# Reading an antibody interface with a WGR domain

The target is a WGR domain-containing protein from a Candidatus Competibacteraceae bacterium, and the sequence shown may be just one domain of it.

Target sequence: MNQEVQPWVRLRWEKSTRHYEACLHPDLWGEWMLTVGWGRRGTRLGQMRDRPCASYAEGAARLAAVGKRRAQRGYRTVPGC

The binder is an antibody Fv with a heavy chain (HC) and a light chain (LC), each numbered sequentially rather than by an antibody convention.

Starting design: VH: EVQLQQSGVELVRAGSSVKMSCKASGYIVNTYGMNWVKQRPGQGLEWIGYNFALVGLTTYNEKFKGKTTLTVDKSSNTAYMQLRSLTSEDSAVYFCARSLSNRNQGILAYWGQGTTLTVSS VL: DIQMTQIPSSLSASLGDRVSISCRASQDISNYLNWYQQKPDGTIKLLIYFASKLYSGVPSRFSGSGSGTDYSLTISNLEQEDIATYFCQQGLEYPLTFGGGTKLEIK

In silico complex, binder last:
């Protein structure tokens, strides 16, 4: 079975003039990272936080939790960035 | 090679439900968003919604909320769409389509062959 | 929702011709515009994404252009295999929305 198992994931949410992004990706050493950023749409101003993950599965679970919190706060997902 | 194989023709009675399948190969079904698209003659293509099960994300077109349920089964590597309370308006061809990447969710790169649904009164 | 208007609804052309299909969005979609081909047997394939990027395996006689609200698909040197219906689609926001389609025939 030749299937891609652990693709990078980048999701974006928006609410009014605000945005929130999360990216599950490896760092330079191959460790899984969840990078989260937020701020005003259309500017470079904002905050960013990196969180190392023990595994891809832990990173995916954290990313799912981010999405759940964004939905609870009235953000909607958008298709791409 | 990514491939999507959809279930065959469905003939069902009005008022009932139907669950159609989209079997994925070449990747693990829950790791990308699976989109569903309706095509009626003269109405063009309508996006129904998508399911990205790895991250617990499901998004519906408001027109289809309450009408549809999107799920995946990782063990069979298959995505499903259930339509309920069927009417003649639901007679159409339904496509599954996988997003190009997890960065470009709105680009539908891989398409199933379509499932034709006919709803009889 | 973002409406996508596609012109013409049908088009007849000769082998070797150059044809263009127009797609207009009801608001600025910032090049989040994709093109698809549906063959007569019903199969659908991605042709162009991000307004102008050619998808893998698509012949270079297909090209996309435009910005803002106005986009077009051009097919140069028309071939028999290009008989199909073509759809544009915006990917800026959900719901994803499609143009009404352009049926291309060879006369």
């Amino acid at each position: 079975m030749n299937q891609e198992v652990q693709p990078w994931v980048r999701l974006r949410w928006e609410k009014s003039t605000r945005h929130y992004e999360a990216c599950l990706h490896p760092d330079l050493w191959g460790e899984w990272m969840l990078t989260v950023g937020w701020g005003r749409r259309g500017t470079r101003l904002g905050q960013m936080r990196d969180r190392p993950c023990a595994s891809y599965a832990e990173g995916a679970a954290r990313l799912a939790a981010v999405g759940k919190r964004r939905a609870q706060r009235g953000y909607r997902t958008v298709p791409g960035c | 090679e990514v491939q999507l194989q959809q279930s065959g023709v469905e003939l069902v009675r009005a008022g009932s439900s139907v669950k159609m399948s989209c079997k994925a190969s070449g990747y693990i079904v829950n790791t990308y968003g699976m989109n569903w698209v309706k095509q009626r003659p003269g109405q063009g293509l309508e996006w129904i919604g998508y399911n990205f099960a790895l991250v617990g994300l499901t998004t519906y077109n408001e027109k289809f909320k309450g009408k549809t349920t999107l799920t995946v089964d990782k063990s069979s590597n298959t995505a499903y769409m259930q339509l309920r309370s069927l009417t003649s308006e639901d007679s159409a061809v339904y496509f599954c389509a996988r997003s190009l990447s997890n960065r470009n969710q709105g680009i539908l790169a891989y398409w199933g062959q379509g499932t034709t649904l006919t709803v009889s009164s | 929702d973002i409406q996508m208007t596609q012109i013409p609804s049908s088009l007849s052309a000769s082998l070797g011709d150059r044809v263009s299909i127009s797609c207009r969005a009801s608001q600025d979609i910032s090049n989040y515009l994709n093109w698809y081909q549906q063959k007569p047997d019903g199969t659908i394939k991605l042709l162009i994404y991000f307004a102008s990027k050619l998808y893998s395996g698509v012949p270079s006689r297909f090209s996309g252009s435009g910005s803002g609200t106005d986009y077009s698909l051009t097919i140069s040197n028309l071939e028999q295999e290009d008989i199909a219906t073509y759809f544009c689609q915006q990917g800026l926001e959900y719901p994803l929305t499609f143009g009404g389609g352009t049926k291309l025939e060879i006369k």

The site on the target comprises an N-terminal loop (Val5, Pro7, Trp8), a strand (Val9, Arg10, Leu11), a helix face (Tyr56, Ala60, Leu63, Ala64) and a C-terminal loop (Thr77, Val78, Pro79). All structures and binding outcomes here are computed, not measured. Each mutant is made from, and compared with, the current lead, which is initially the starting design.

## 1. HC Tyr27 and LC Leu92

Two changes are made to the binder: HC tyrosine 27 to leucine and LC leucine 92 to glutamate. The predicted outcome for binding is a decline.

HC Tyr27 only grazes target Glu4, and leucine makes no lasting contact. LC position 92 stays marginal beside target Pro79. Elsewhere, HC Ile28 loses its packing on target Val5, and HC Asn102 its hydrogen bond to the target's Trp8 backbone. The effect may therefore be indirect, and neither mutation can be singled out.

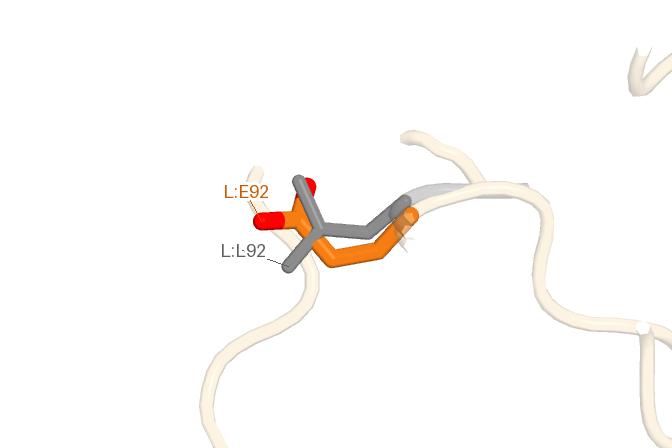
LC leucine 92 to glutamate, with the old side chain gray and the new one orange; target residues, blue in these close-ups, are too distant to appear here. Throughout, dashed lines are the polar contacts of just the one model drawn; a bond that most other predictions lack is treated as absent in the text.

## 2. HC Phe52 and LC Gly91

The outcome of HC phenylalanine 52 to isoleucine with LC glycine 91 to glutamate is a predicted loss of binding.

HC Phe52 rests on target Val9 and Leu11, whereas isoleucine hardly reaches Leu11. LC Glu91 brings a charge near target Pro79 and Gly80 without gaining a partner. Neighbors shift too: HC Val55 trades target Leu11 for Ala60, HC Gln105 stops packing on Pro79, and HC Thr59 gains a hydrogen bond to Thr77. Either mutation could be responsible.

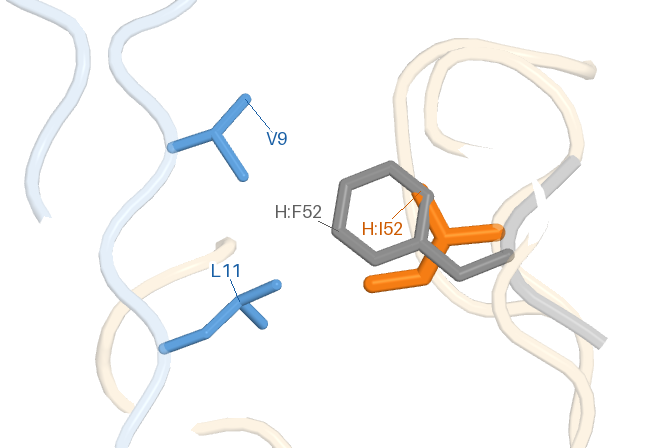
HC phenylalanine 52 to isoleucine, with target Val9 and Leu11.

## 3. HC Tyr32 and HC Val55

So, HC tyrosine 32 to valine with HC valine 55 to glutamate, versus the current lead: the mutant is predicted to bind far more weakly.

No reliable complex emerges. In the current lead, HC Tyr32 lies against target Pro7, and HC Val55 sits among target Leu11, Leu63 and Ala64. Removing a ring and burying a carboxylate are both plausible costs, which this pairing cannot separate.

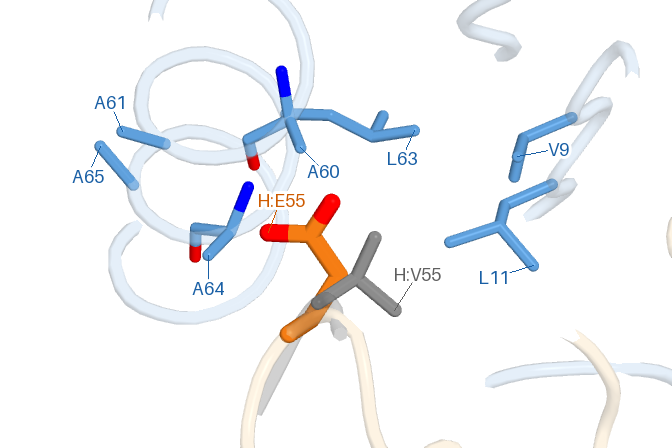
HC valine 55 to glutamate, overlaid on the current lead's pose, with target residues including Leu11, Leu63 and Ala64.

## 4. LC Tyr94

One change is made: LC tyrosine 94 to phenylalanine. Predicted binding is essentially unchanged.

Both rings lie against target Thr77, Val78 and Pro79. The hydroxyl appears dispensable, with the ring supplying the contact. A tie does not replace the current lead, so tyrosine stays.

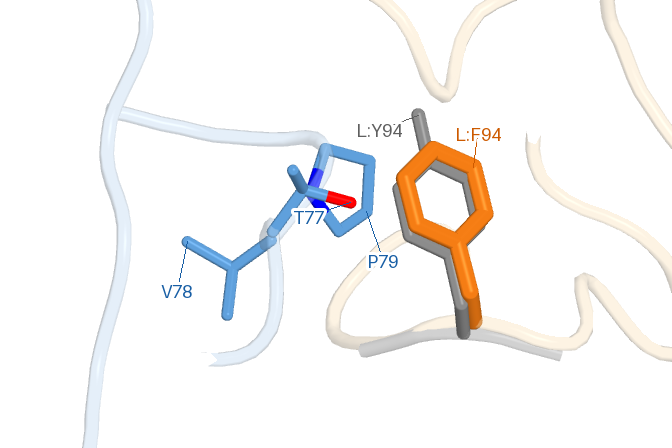
LC tyrosine 94 to phenylalanine, with target Thr77, Val78 and Pro79.

## 5. HC Leu54 and HC Leu57

The outcome of HC leucine 54 to aspartate with HC leucine 57 to arginine is a large predicted loss of binding.

In the current lead, HC Leu54 meets target Tyr56 and Ala60, while HC Leu57 meets target Leu11 and Thr77. The mutant cannot be placed with confidence. Charged groups must shed water to approach this largely nonpolar surface, and probably get little in return.

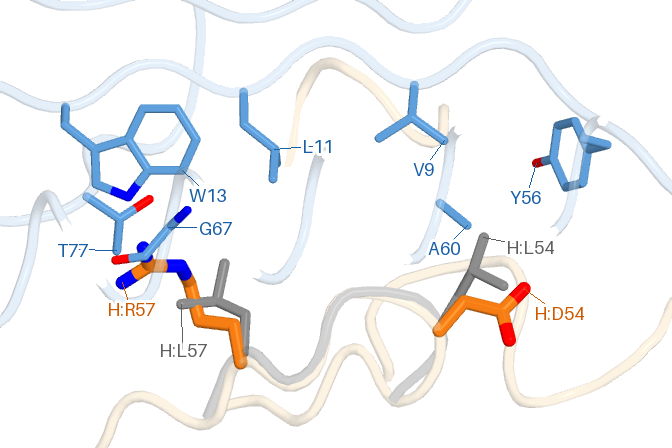
HC leucine 54 to aspartate and leucine 57 to arginine, overlaid on the current lead's pose, with target residues including Leu11, Tyr56, Ala60 and Thr77.

## 6. HC Thr31

Set the HC threonine 31 to isoleucine mutant against the current lead, and the two are predicted to bind about equally.

Isoleucine keeps threonine's contact with target Pro7 and extends to Val5. However, the hydrogen bond from HC Asn102 to the target's Trp8 backbone disappears. Gain and loss may cancel.

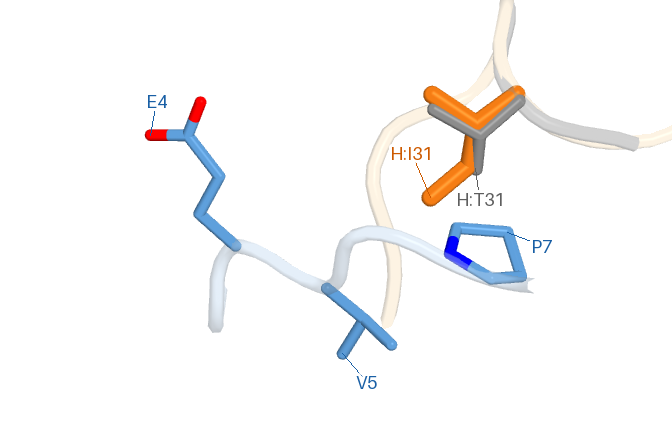
HC threonine 31 to isoleucine, with target Glu4, Val5 and Pro7.

## 7. LC Leu92 and LC Tyr94

The binder receives LC leucine 92 to glycine and LC tyrosine 94 to lysine. The predicted outcome is a steep decline in binding.

The model finds no dependable pose. Lysine removes the ring that covers target Thr77, Val78 and Pro79, and brings positive charge near target Arg76. LC Leu92 makes little contact, but glycine could loosen its loop, so both mutations remain suspects.

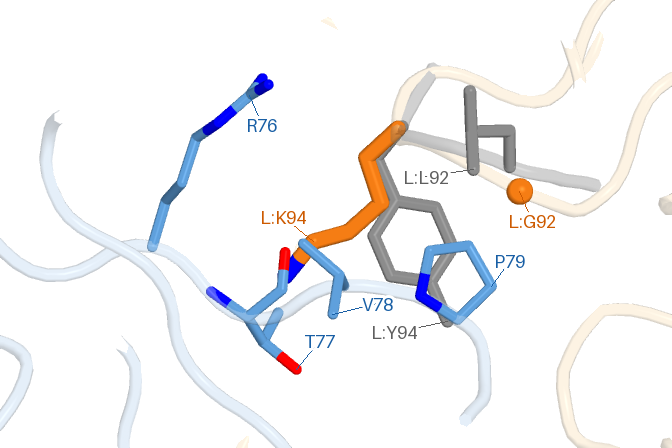
LC tyrosine 94 to lysine and leucine 92 to glycine, overlaid on the current lead's pose, with target Arg76 through Pro79.

## 8. HC Gly26 and HC Tyr27

The outcome of HC glycine 26 to proline with HC tyrosine 27 to histidine is no real change in predicted binding.

Both positions merely brush target Glu4, before and after. This edge of CDR-H1 seems to contribute little direct contact.

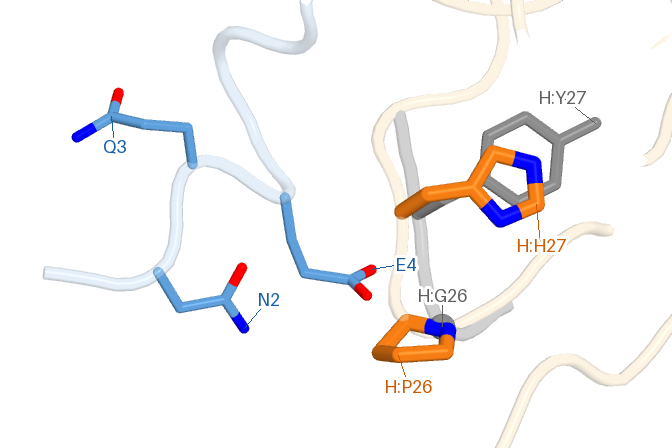
HC glycine 26 to proline and tyrosine 27 to histidine, with target Asn2, Gln3 and Glu4.

## 9. HC Tyr32

So, HC tyrosine 32 to leucine versus the current lead: the mutant is expected to bind far more weakly.

This single mutation leaves no credible pose. Aromatic faces stack well on proline, and HC Tyr32 lies against target Pro7. Leucine is hydrophobic but lacks that flat face, as does the valine in mutant 3. The ring probably matters, although tyrosine may also support its own loop.

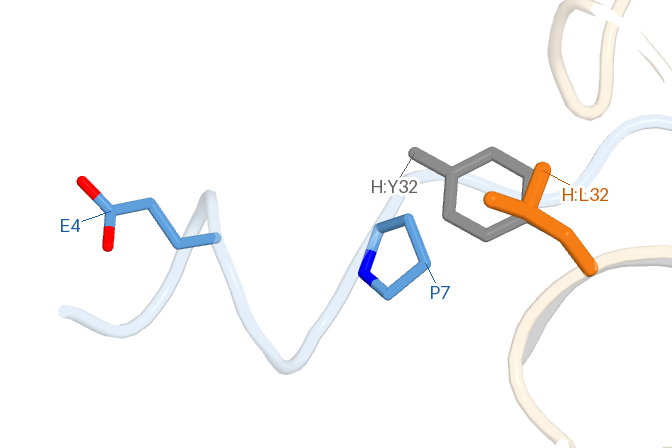
HC tyrosine 32 to leucine, with target Glu4 and Pro7.

## 10. HC Phe52 and LC Leu92

The changes here are HC phenylalanine 52 to lysine and LC leucine 92 to alanine. Predicted binding falls sharply.

The mutant's placement is too uncertain to read contacts from. Lysine would put a charge where HC Phe52 meets target Val9 and Leu11, a likely penalty. LC Leu92 only skims target Val78 and Pro79, but its replacement could contribute.

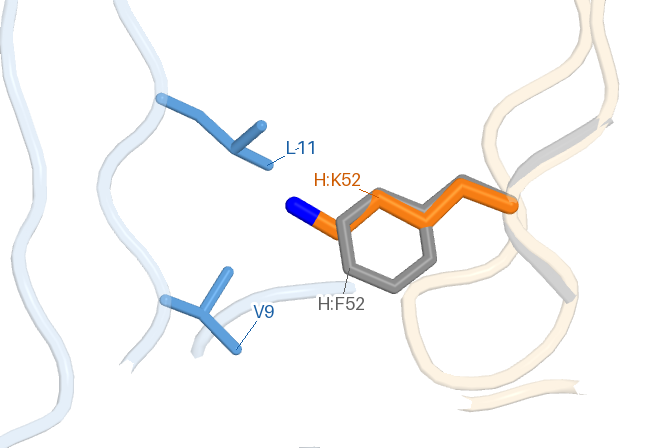
HC phenylalanine 52 to lysine, overlaid on the current lead's pose, with target Val9 and Leu11.

## 11. HC Ile28 and LC Leu96

The outcome of HC isoleucine 28 to histidine with LC leucine 96 to methionine is a large loss of predicted binding.

In the current lead, HC Ile28 touches target Val5 and LC Leu96 touches target Pro79. The mutant has no trustworthy pose. Histidine is more polar and methionine more flexible than the residues they replace, but the old contacts do not explain so large a drop.

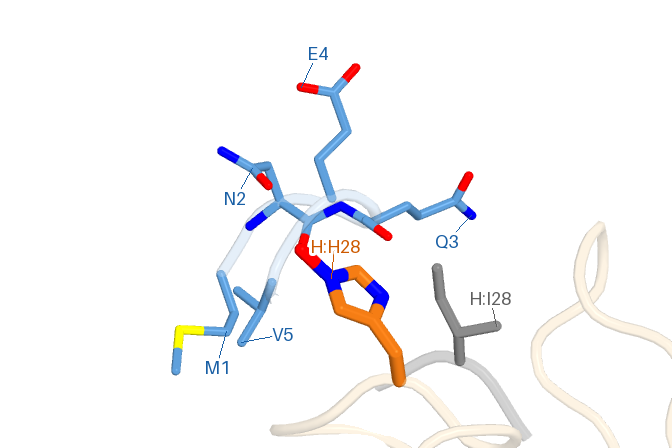
HC isoleucine 28 to histidine, with target Met1 through Val5.

## 12. HC Gln105

Compare HC glutamine 105 to histidine with the current lead: the mutant is predicted to bind more tightly.

Glutamine packs against target Pro79 and shares a backbone hydrogen bond with it. Histidine keeps this arrangement, adds packing on target Leu11 and hydrogen-bonds to the Arg10 backbone. Its polar ring appears well suited to bridging the target's strand and C-terminal loop. This mutant becomes the current lead.

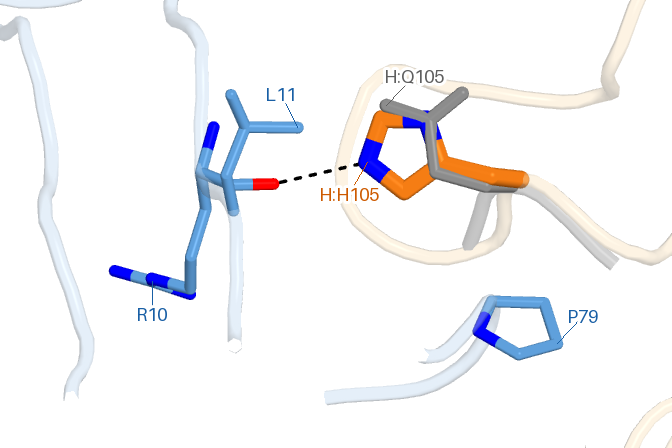
HC glutamine 105 to histidine, with target Arg10, Leu11 and Pro79.

## 13. HC Gly56 and LC Gly91

Two changes are made: HC glycine 56 to glutamate and LC glycine 91 to methionine. The predicted outcome for binding is an improvement.

HC Gly56 scarcely reaches target Ala64. Glutamate packs against Ala64 and Lys68 and forms a salt bridge with the lysine, while HC Leu57 picks up packing on target Leu11. LC Met91 only grazes target Pro79. The charge pair is the more visible explanation, though it is not tested alone. Both mutations carry forward.

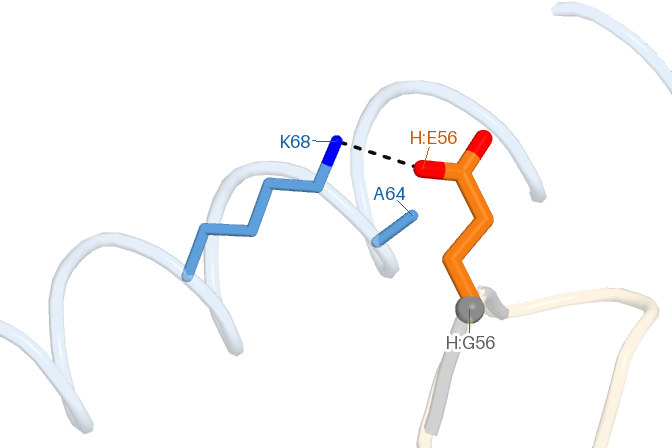
HC glycine 56 to glutamate, with target Ala64 and Lys68.

## 14. HC Val55 and LC Leu96

The outcome of HC valine 55 to serine with LC leucine 96 to threonine is a severe predicted loss of binding.

No convincing complex forms in the model. Smaller, polar side chains replace those facing target Leu11, Leu63 and Ala64 (HC Val55) and target Pro79 (LC Leu96). Lost hydrophobic packing is a reasonable inference, though the shares are unknown.

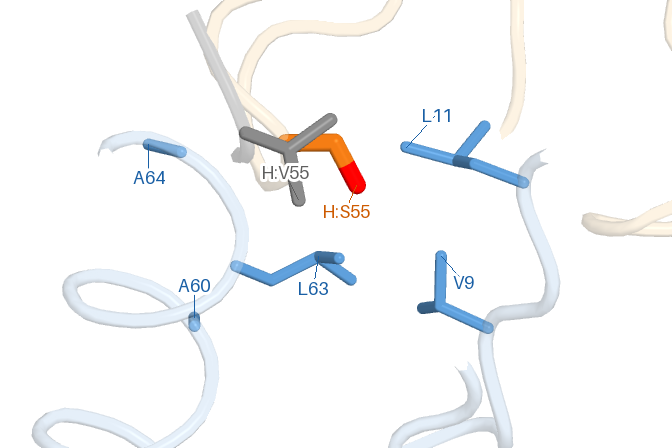
HC valine 55 to serine, overlaid on the current lead's pose, with target residues including Leu11, Leu63 and Ala64.

## 15. LC Glu93 and LC Tyr94

So, LC glutamate 93 to alanine with LC tyrosine 94 to phenylalanine, versus the current lead: predicted binding is about the same.

Phenylalanine again preserves the contact with target Thr77, Val78 and Pro79. LC Glu93 only skirts target Arg76 here, so alanine gives up little. HC Arg103 gains packing on target Cys81 without evident benefit. Neither mutation is kept.

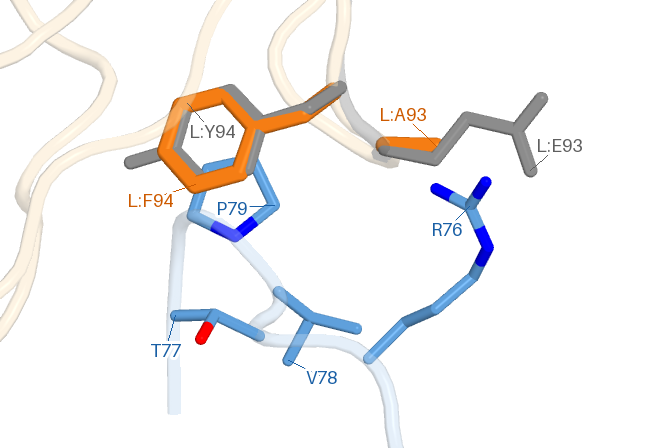
LC glutamate 93 to alanine and tyrosine 94 to phenylalanine, with target Arg76 through Pro79.

## 16. HC Phe52 and HC Arg103

The binder receives HC phenylalanine 52 to leucine and HC arginine 103 to glutamate. Predicted binding improves.

HC Arg103 holds a positive charge beside target Arg10. Glutamate turns that repulsion into a salt bridge, packs against Arg10 and keeps the backbone hydrogen bond with target Cys81. HC Leu52 only lightly touches target Val9 and Leu11, while HC Val55 gains contact with Ala60.

The charge reversal is the likelier source of the gain, but is not isolated. Evidently a design can do without the HC Phe52 ring, so its loss may not fully explain mutant 2. Both mutations enter the current lead.

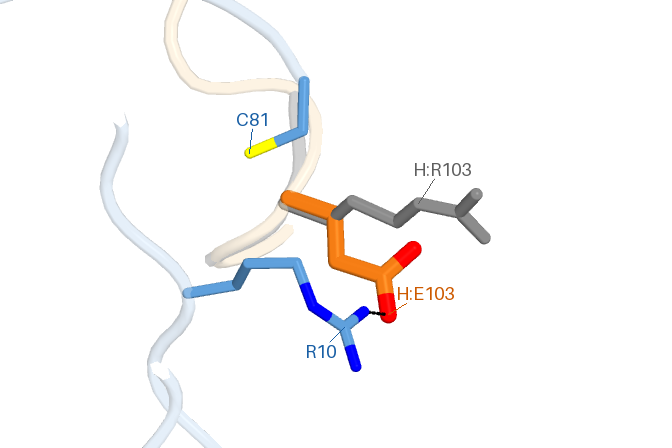
HC arginine 103 to glutamate, with target Arg10 and Cys81.

## 17. HC Ile28 and LC Leu96

The outcome of HC isoleucine 28 to leucine with LC leucine 96 to isoleucine is no real change in predicted binding.

HC Leu28 still rests on target Val5. LC Ile96 loses steady contact with target Pro79, while HC Gly106 gains a backbone hydrogen bond to that residue, perhaps compensating. The current lead stays.

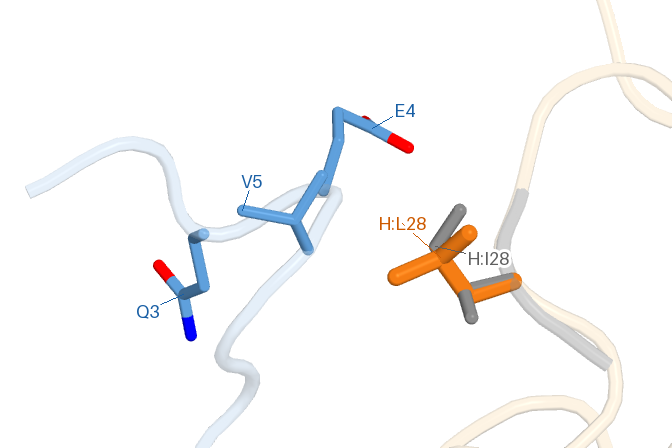
HC isoleucine 28 to leucine, with target Gln3, Glu4 and Val5.

## What this target wants

The best design overall is mutant 16, which carries HC Leu52, Glu56, Glu103 and His105, plus LC Met91. It is predicted to bind far better than the starting design, with a confidently modelled interface.

Final design: VH: EVQLQQSGVELVRAGSSVKMSCKASGYIVNTYGMNWVKQRPGQGLEWIGYNLALVELTTYNEKFKGKTTLTVDKSSNTAYMQLRSLTSEDSAVYFCARSLSNENHGILAYWGQGTTLTVSS VL: DIQMTQIPSSLSASLGDRVSISCRASQDISNYLNWYQQKPDGTIKLLIYFASKLYSGVPSRFSGSGSGTDYSLTISNLEQEDIATYFCQQMLEYPLTFGGGTKLEIK

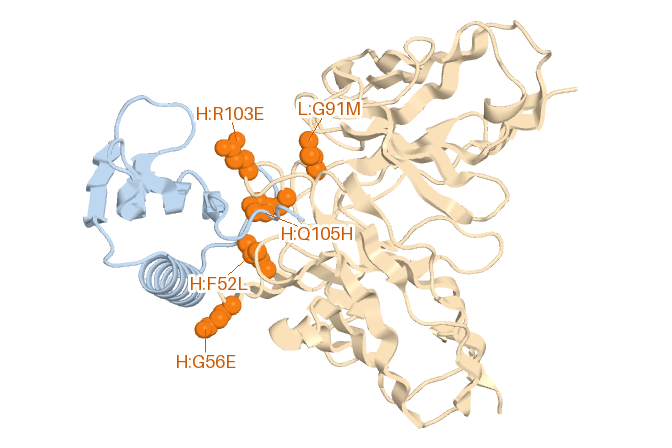
The final complex, with the target pale blue, the binder pale orange and side chains that differ from the start as orange spheres.

The predictions favor a hydrophobic center: HC Leu54, Val55 and Leu57 against the target's helix face and Leu11. They also favor rings against the target's prolines, with HC Tyr32 on Pro7 and tyrosine or phenylalanine at LC 94 on Pro79. Branched aliphatic residues suit HC 28, beside target Val5, and LC 96, beside Pro79.

Polar groups are favored where they have partners. HC Asn102 and His105 hydrogen-bond to the target's backbone, and HC Glu103 pairs with target Arg10. Other salt bridges are less certain: in the final model HC Glu56 packs on target Ala64 without its bridge to Lys68, while LC Glu93 pairs with target Arg76 despite seeming dispensable earlier.

The predictions argue against replacing HC Tyr32 with an aliphatic residue, holding positive charge beside target Arg10, or putting charged or small polar side chains on the nonpolar contacts. Only the first warning comes from an isolated mutation; the others are inferred from pairs.